Client: The target is a fibronectin type III domain-containing protein from Halosimplex: MERHEHADGDDGGARDRGTGGTAPVARAAPIGLTVDGTTAVTAALSWSGAPARTDHYNVYVDGAKRAEADRGRTRVALANLAPATTHSVGVTAVDGAGTESRPATARVTTDPVDPTAEEHS

The starting design is a 93-residue minibinder: DEEKEKSKQKIYEIIQNFFGRFIDPALGLTDKSLEKYFKEMKDSKKAFIKVLRSNYGDLLKPIDDKEIQEIFDEMFEDFRDAVLEEKKKKKKQ

Here is the predicted structure of the unmutated complex.
Amino acid sequence: MERHEHADGDDGGARDRGTGGTAPVARAAPIGLTVDGTTAVTAALSWSGAPARTDHYNVYVDGAKRAEADRGRTRVALANLAPATTHSVGVTAVDGAGTESRPATARVTTDPVDPTAEEHS
Amino acid sequence: DEEKEKSKQKIYEIIQNFFGRFIDPALGLTDKSLEKYFKEMKDSKKAFIKVLRSNYGDLLKPIDDKEIQEIFDEMFEDFRDAVLEEKKKKKKQ
Repeated sequence: MERHEHADGDDGGARDRGTGGTAPVARAAPIGLTVDGTTAVTAALSWSGAPARTDHYNVYVDGAKRAEADRGRTRVALANLAPATTHSVGVTAVDGAGTESRPATARVTTDPVDPTAEEHS
Repeated sequence: DEEKEKSKQKIYEIIQNFFGRFIDPALGLTDKSLEKYFKEMKDSKKAFIKVLRSNYGDLLKPIDDKEIQEIFDEMFEDFRDAVLEEKKKKKKQ
């Protein structure tokens, strides 16, 4: 398979420059994390890009891992969320060795119990 | 009765929208996470009914919670089957 970039196009290997707690190799976070839809207790998320060699994604809500997404998929559903509540969500990319990226983050506000009140405002 | 049937039609519409919008997003989950998601959707039944009562209380007075739960369970199974069938298609192709 001819690629425009090599597999090492993002640093040619481990990043060994820098000091002060810089990780030797850090996986890039997914990009373009978006909230695609909500109900009072569910949400749909999507993202547009991820680093090479992604094996799966981890999905977090309020700091706790809630789900995993398949490689090759960039969208997920979440359930059992508190209504009318702003949740912090995060998505990380994980490679086959288990190295987890920094999270892409967003805020999700589930619909209120009374959706007509939301429309009113 | 007529009032009860009108209430059922509204419940059906709401539940269809509640599940139908999440078929495609559910396909992104790993098989293990999808199983968990289905369990969480089933477990959200009480919260769902609470939201319905808050939003549509007068319209839904003729229908007790047991009947709403039965409609939810039936439509949940349809939703689950649709998601699983679509996942199988993608794996077989």

How does it sit?

Consultant: Its first two helices and their connecting loop lie against the target's strands. Binder Phe22, Pro25, Leu29 and Tyr37 cover target Thr42 to Ala44 and Arg75 to Ala79, while binder Asp24, Glu40 and Lys87 form salt bridges with target Arg75, Arg66 and Asp70, respectively. All structures and outcomes here are computed, with each effect judged by comparing predicted interfaces rather than by measurement.

Client: Binder Ser54 grazes target Val113, and binder Lys90 sits near the like-charged target Arg73. Is Ser54 to Ala with Lys90 to Leu a gain or a loss?

Consultant: A predicted gain, making this the incumbent, the design to build on and beat. Ala54 brushes target Val113, Asp114 and Pro115, and Leu90 skims Arg73. Relieving charge repulsion may help, though either substitution could be responsible.

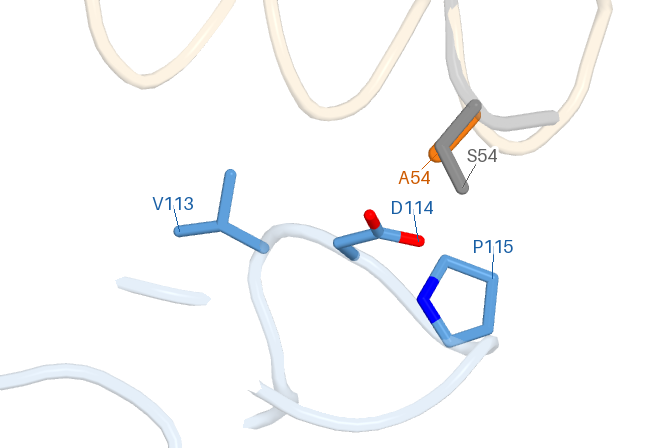
Binder Ser54 (gray) to Ala (orange), with target Val113, Asp114 and Pro115 in blue. These views use one predicted model apiece and draw its polar contacts as dashes; some don't hold up in repeat predictions, and the text doesn't count them.

Client: Binder Pro25 packs on target Ala44 and Arg75 to Ala77, and binder Lys36 lies near target Arg66. Does Pro25 to Phe with Lys36 to Arg strengthen or weaken the complex?

Consultant: It weakens it sharply in the prediction, leaving no reliable pose. Phenylalanine may not fit proline's snug site, and arginine retains the charge repulsion.

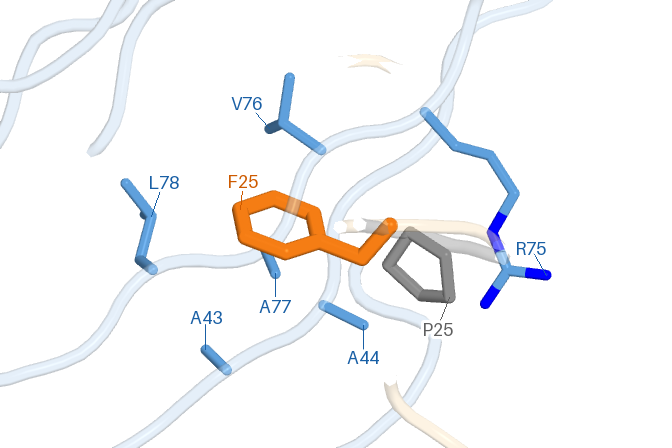
Binder Pro25 to Phe, with target Ala44 and Arg75 to Ala77.

Client: Binder Asp24 pairs with target Arg75, Leu27 grazes target Asp70 and Arg73, and Ala54 brushes target Val113 to Pro115. Are Asp24 to Ala, Leu27 to Pro and Ala54 to Thr together likely to be harmful?

Consultant: Yes, very harmful, by the prediction, which cannot place the binder with confidence. Alanine cannot make the salt bridge, and proline may distort the end of the first helix.

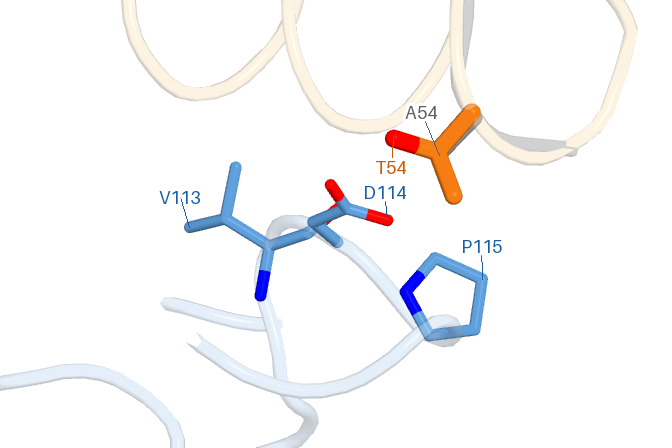
Binder Ala54 to Thr, with target Val113 to Pro115.

Client: Binder Ala26 just reaches target Ala77, and binder Lys50 rests on target Val113. Does Ala26 to Trp with Lys50 to Leu reduce affinity?

Consultant: Yes, predicted affinity falls steeply, and the docking is uncertain. A bulky tryptophan next to Pro25 may crowd the interface, although the leucine could contribute.

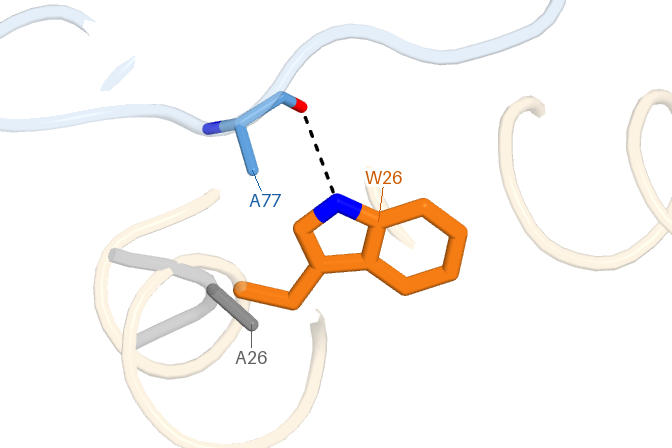
Binder Ala26 to Trp, with target Ala77.

Client: Binder Thr30 lies along target Glu68 to Asp70, Ser33 hydrogen-bonds to the Glu68 backbone, and Glu40 now packs on target Ala79 and Asn80. Gain or loss for Thr30 to Lys, Ser33 to Arg and Glu40 to Gln?

Consultant: A large predicted loss, without a dependable pose. Long side chains at 30 and 33 might prevent the close approach that hydrogen bonds to the target backbone need.

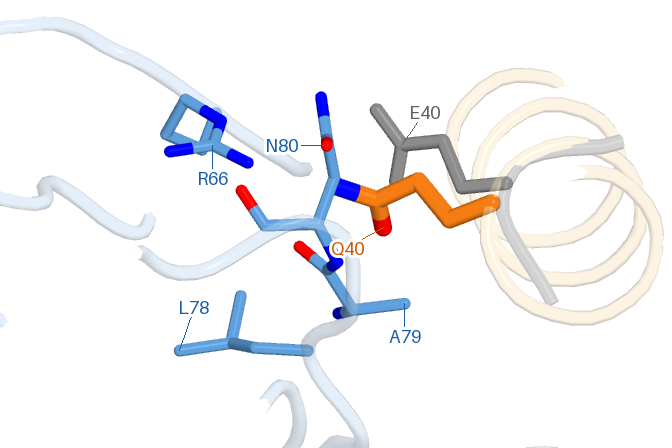
Binder Glu40 to Gln, with target Arg66, Ala79 and Asn80.

Client: Binder Arg21 skims target Gly37 to Thr39. Does Arg21 to Lys, with Glu40 to Asp beside target Ala79 and Asn80, strengthen or weaken the complex?

Consultant: Neither, as modelled, so the incumbent stays. Lys21 still skims Thr38 and Thr39, while Asp40 keeps the packing and forms a salt bridge with target Arg66, without net benefit.

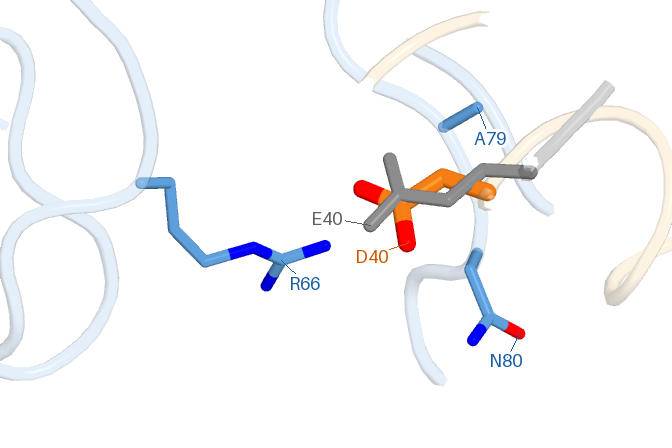
Binder Glu40 to Asp, with target Arg66, Ala79 and Asn80.

Client: Binder Leu29 packs on target Val76, and binder Met41 on target Ala79. Is Leu29 to Phe with Met41 to Tyr likely to hurt?

Consultant: Yes, it is expected to hurt badly, and no convincing complex emerges. Rigid rings may fit poorly where more flexible side chains lie against these small residues.

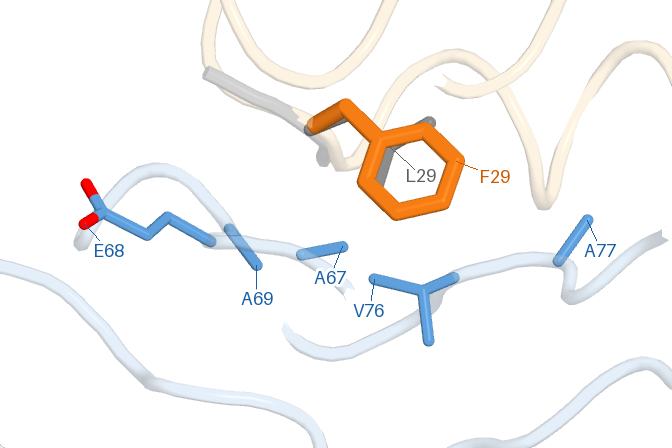
Binder Leu29 to Phe, with target Ala67 to Ala69, Val76 and Ala77.

Client: Does binder Glu40 to Asp alone, at that contact with target Ala79 and Asn80, reduce affinity?

Consultant: No, it raises predicted affinity and becomes the incumbent. Asp40 again keeps the packing and pairs with target Arg66, so the shorter acid perhaps holds its charge in a better place. This suggests Lys21 offset the benefit earlier.

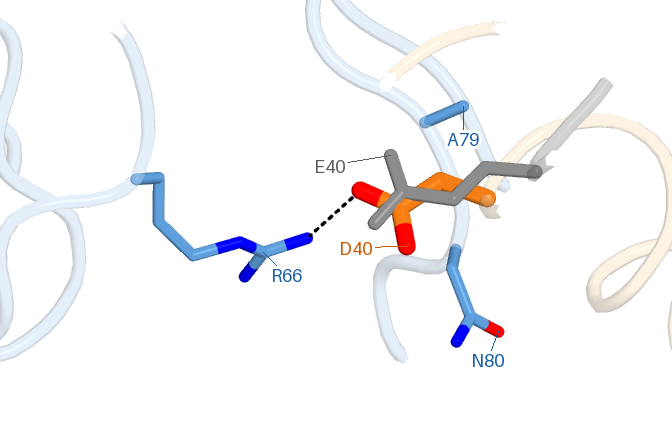
Binder Glu40 to Asp, with target Arg66, Ala79 and Asn80.

Client: Binder Phe22 covers target Thr39 and Thr42 to Ala44, Leu29 meets target Val76, and Asp40 pairs with target Arg66. Gain or loss for Phe22 to Asn, Leu29 to Met and Asp40 to Phe?

Consultant: A heavy loss in the prediction, with no trustworthy pose. Removing both a broad hydrophobic contact and an acid could explain it.

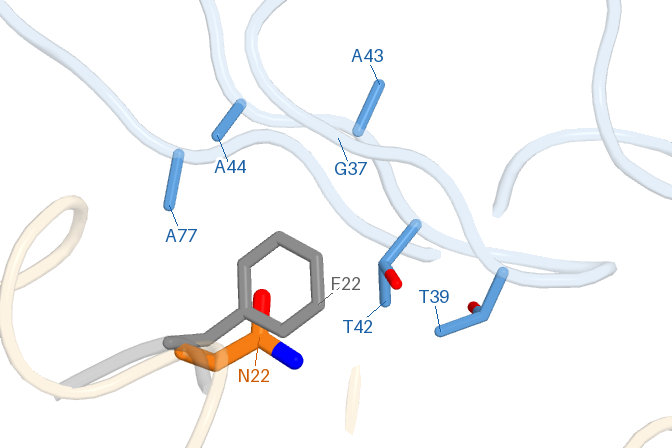
Binder Phe22 to Asn, with target Thr39 and Thr42 to Ala44.

Client: Binder Pro25 sits on target Ala44, Arg75 and Ala77, and binder Asp43 grazes target Asn80. Does Pro25 to Glu with Asp43 to Thr strengthen or weaken the complex?

Consultant: It greatly weakens the modelled complex, whose arrangement becomes uncertain. Burying a charge against those alanines is the likelier cost.

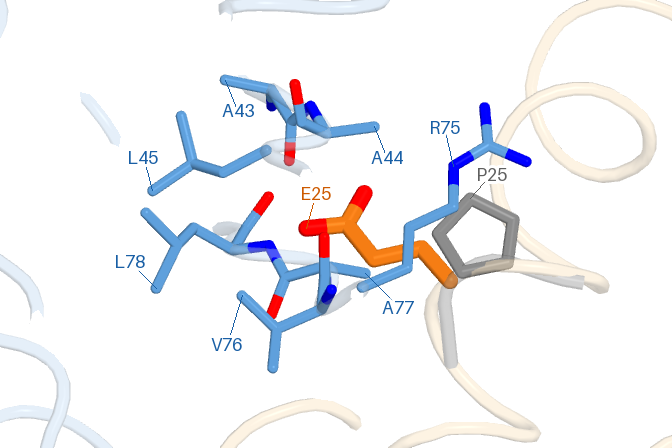
Binder Pro25 to Glu, with target Ala44 and Arg75 to Ala77.

Client: Binder Ser33 nestles against target Ala67 and Glu68, and Asp40 meets target Arg66, Ala79 and Asn80. Is Ser33 to Asn with Asp40 to Pro likely to be harmful?

Consultant: Yes, a severe setback is predicted, with no clear placement. Proline removes the acid and could kink the second helix, while asparagine may crowd serine's site.

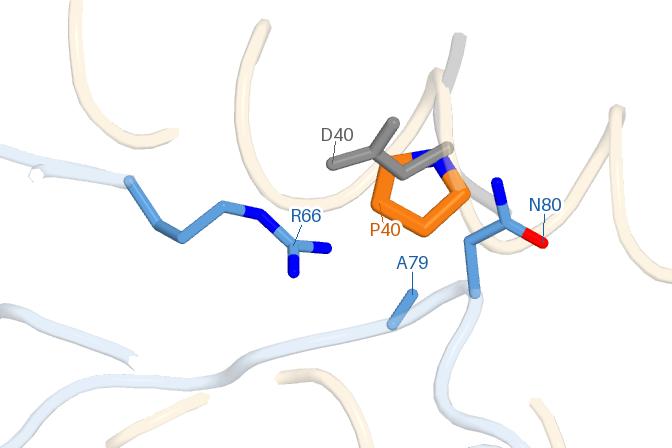
Binder Asp40 to Pro, with target Arg66, Ala79 and Asn80.

Client: Binder Phe18 packs on target Thr39, Val41 and Thr42, and binder Tyr37 on target Ala77 to Ala79. Does Phe18 to Ala with Tyr37 to Leu reduce affinity?

Consultant: Yes, computed affinity drops a long way. Ala18 only grazes Thr39, while Leu37 keeps tyrosine's partners. Nearby contacts shift too, with binder Phe22 losing target Thr39 and Pro25 trading target Arg75 for Val76. Shrinking two aromatics at once may leave the interface underfilled.

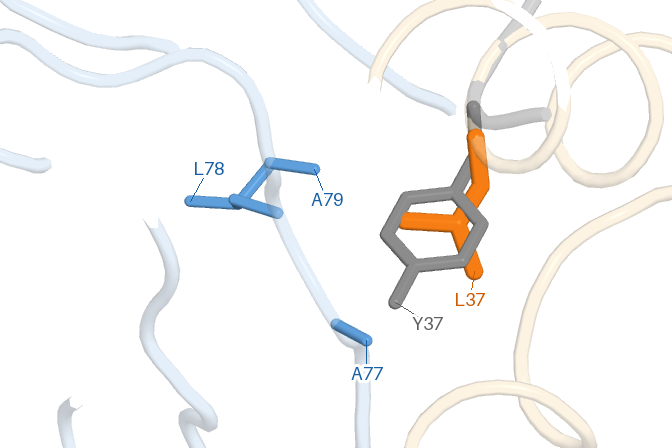
Binder Tyr37 to Leu, with target Ala77 to Ala79.

Client: Binder Phe18 has those same contacts, Ala47 grazes target Val41, and Asp78 has no steady target contact. Gain or loss for Phe18 to Ile, Ala47 to Thr and Asp78 to Lys?

Consultant: A predicted gain, and the new incumbent. Ile18 only brushes target Thr39, Thr47 packs on Val41, and Lys78 stays clear. Binder Pro25 gains target Val76, while binder Met41 loses its packing and Ser44 a hydrogen bond. Threonine's branch may compensate at Val41, but no substitution is isolated. Phe18's ring appears dispensable here.

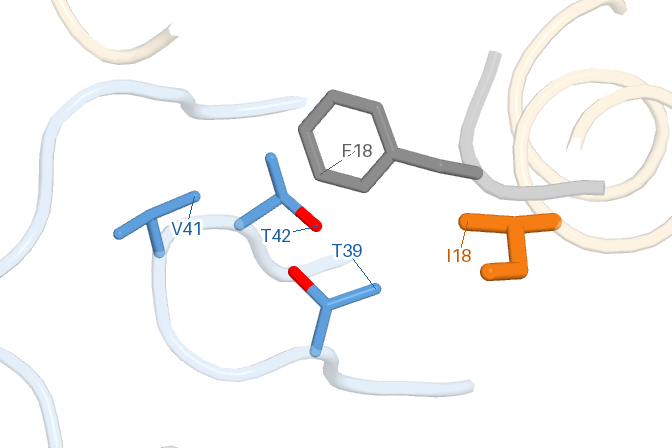
Binder Phe18 to Ile, with target Thr39, Val41 and Thr42.

Client: Binder Tyr37 lies over target Ala77 to Ala79. Does Tyr37 to Phe strengthen or weaken the complex?

Consultant: Neither, in the prediction, so tyrosine stays. Phenylalanine covers the same residues, suggesting the hydroxyl adds little.

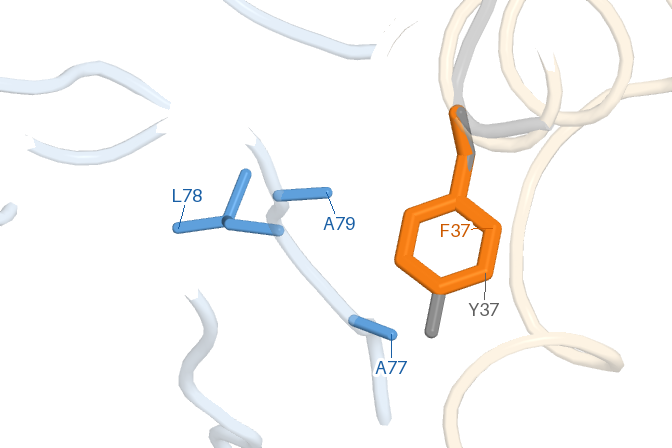
Binder Tyr37 to Phe, with target Ala77 to Ala79.

Client: Binder Lys50 now only skims target Val113. Is Lys50 to Glu likely to be harmful?

Consultant: No, it is predicted to be neutral, and is not kept. Glu50 makes the same glancing contact, so charge seems unimportant there.

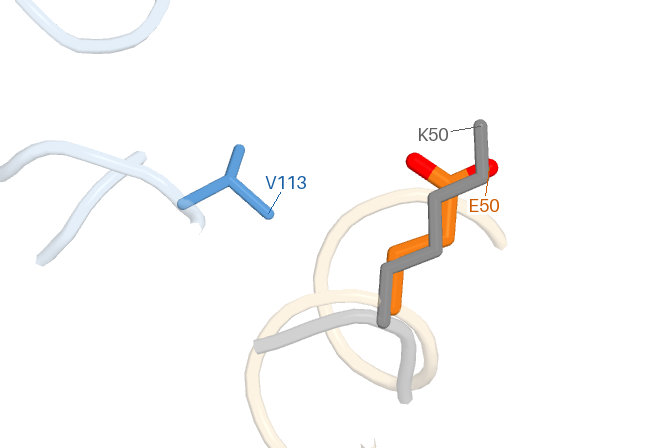
Binder Lys50 to Glu, with target Val113.

Client: Binder Pro25 and Tyr37 flank target Ala77, and binder Asp43 grazes target Asn80. Do Pro25 to Glu, Tyr37 to Phe and Asp43 to Tyr together reduce affinity?

Consultant: Yes, drastically in the prediction, which settles on no firm pose. Phe37 is tolerated alone, so suspicion falls again on Glu25, though position 43 changes both times.

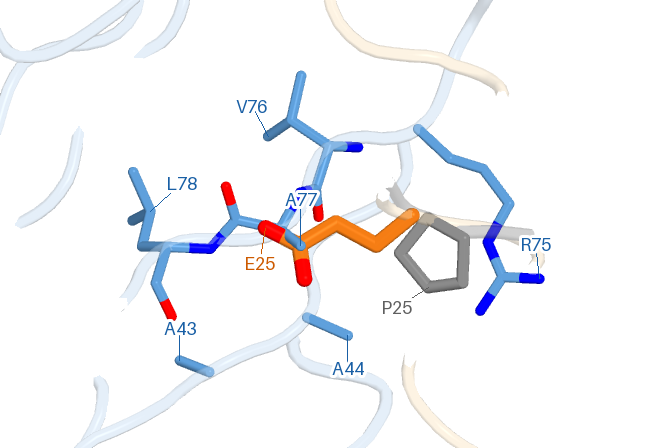
Binder Pro25 to Glu, with target Ala44 and Arg75 to Ala77.

Client: Binder Tyr37 covers target Ala77 to Ala79, and binder Val51 packs on target Val113. Gain or loss for Tyr37 to Arg with Val51 to Ile?

Consultant: A large predicted loss, with the placement in doubt. A charge on that nonpolar patch seems more disruptive than isoleucine's extra carbon.

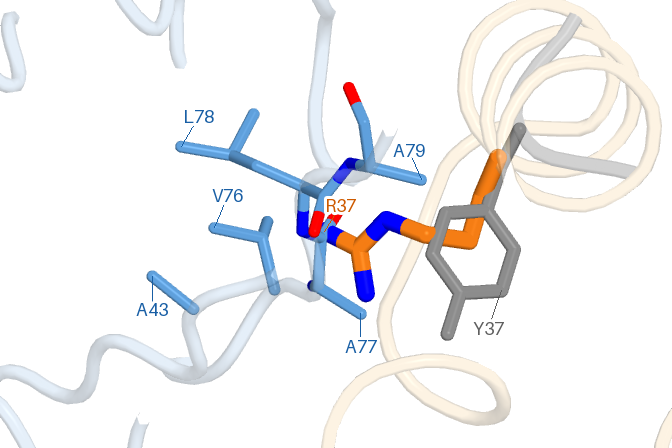
Binder Tyr37 to Arg, with target Ala77 to Ala79.

Client: Which design comes out best?

Consultant: The one carrying Phe18 to Ile, Glu40 to Asp, Ala47 to Thr, Ser54 to Ala, Asp78 to Lys and Lys90 to Leu. It is predicted to bind far better than the start, with a confident interface: DEEKEKSKQKIYEIIQNIFGRFIDPALGLTDKSLEKYFKDMKDSKKTFIKVLRANYGDLLKPIDDKEIQEIFDEMFEKFRDAVLEEKKKLKKQ

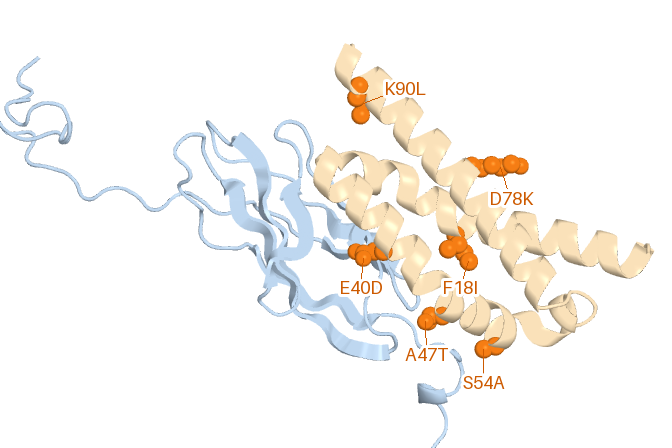
The final complex, with the target pale blue, the binder pale orange and side chains that differ from the start as orange spheres.

Client: What does this target want from a binder?

Consultant: The predictions favor close nonpolar packing on its strands: binder Phe22 over target Thr42 to Ala44, compact Pro25 against Ala44 and Arg75 to Ala77, Leu29 on Val76, and tyrosine or phenylalanine at 37 over Ala77 to Ala79. Small binder residues Gly28, Thr30 and Ser33 hydrogen-bond to the backbone of target Glu68 and Asp70.

Around that core, the best design pairs binder Asp24 with target Arg75 and binder Lys87 with target Asp70, puts Thr47 on target Val41, and has no positive charge at 90. Aspartate at 40 is the only isolated gain, although its salt bridge with target Arg66 is absent from the final model, leaving the reason uncertain.

The predictions disfavor variants with charge at 25 or 37, extra bulk at 25, 26, 29, 30 or 33, or new helical prolines. Those losses all involve several substitutions at once, so each individual warning remains an inference.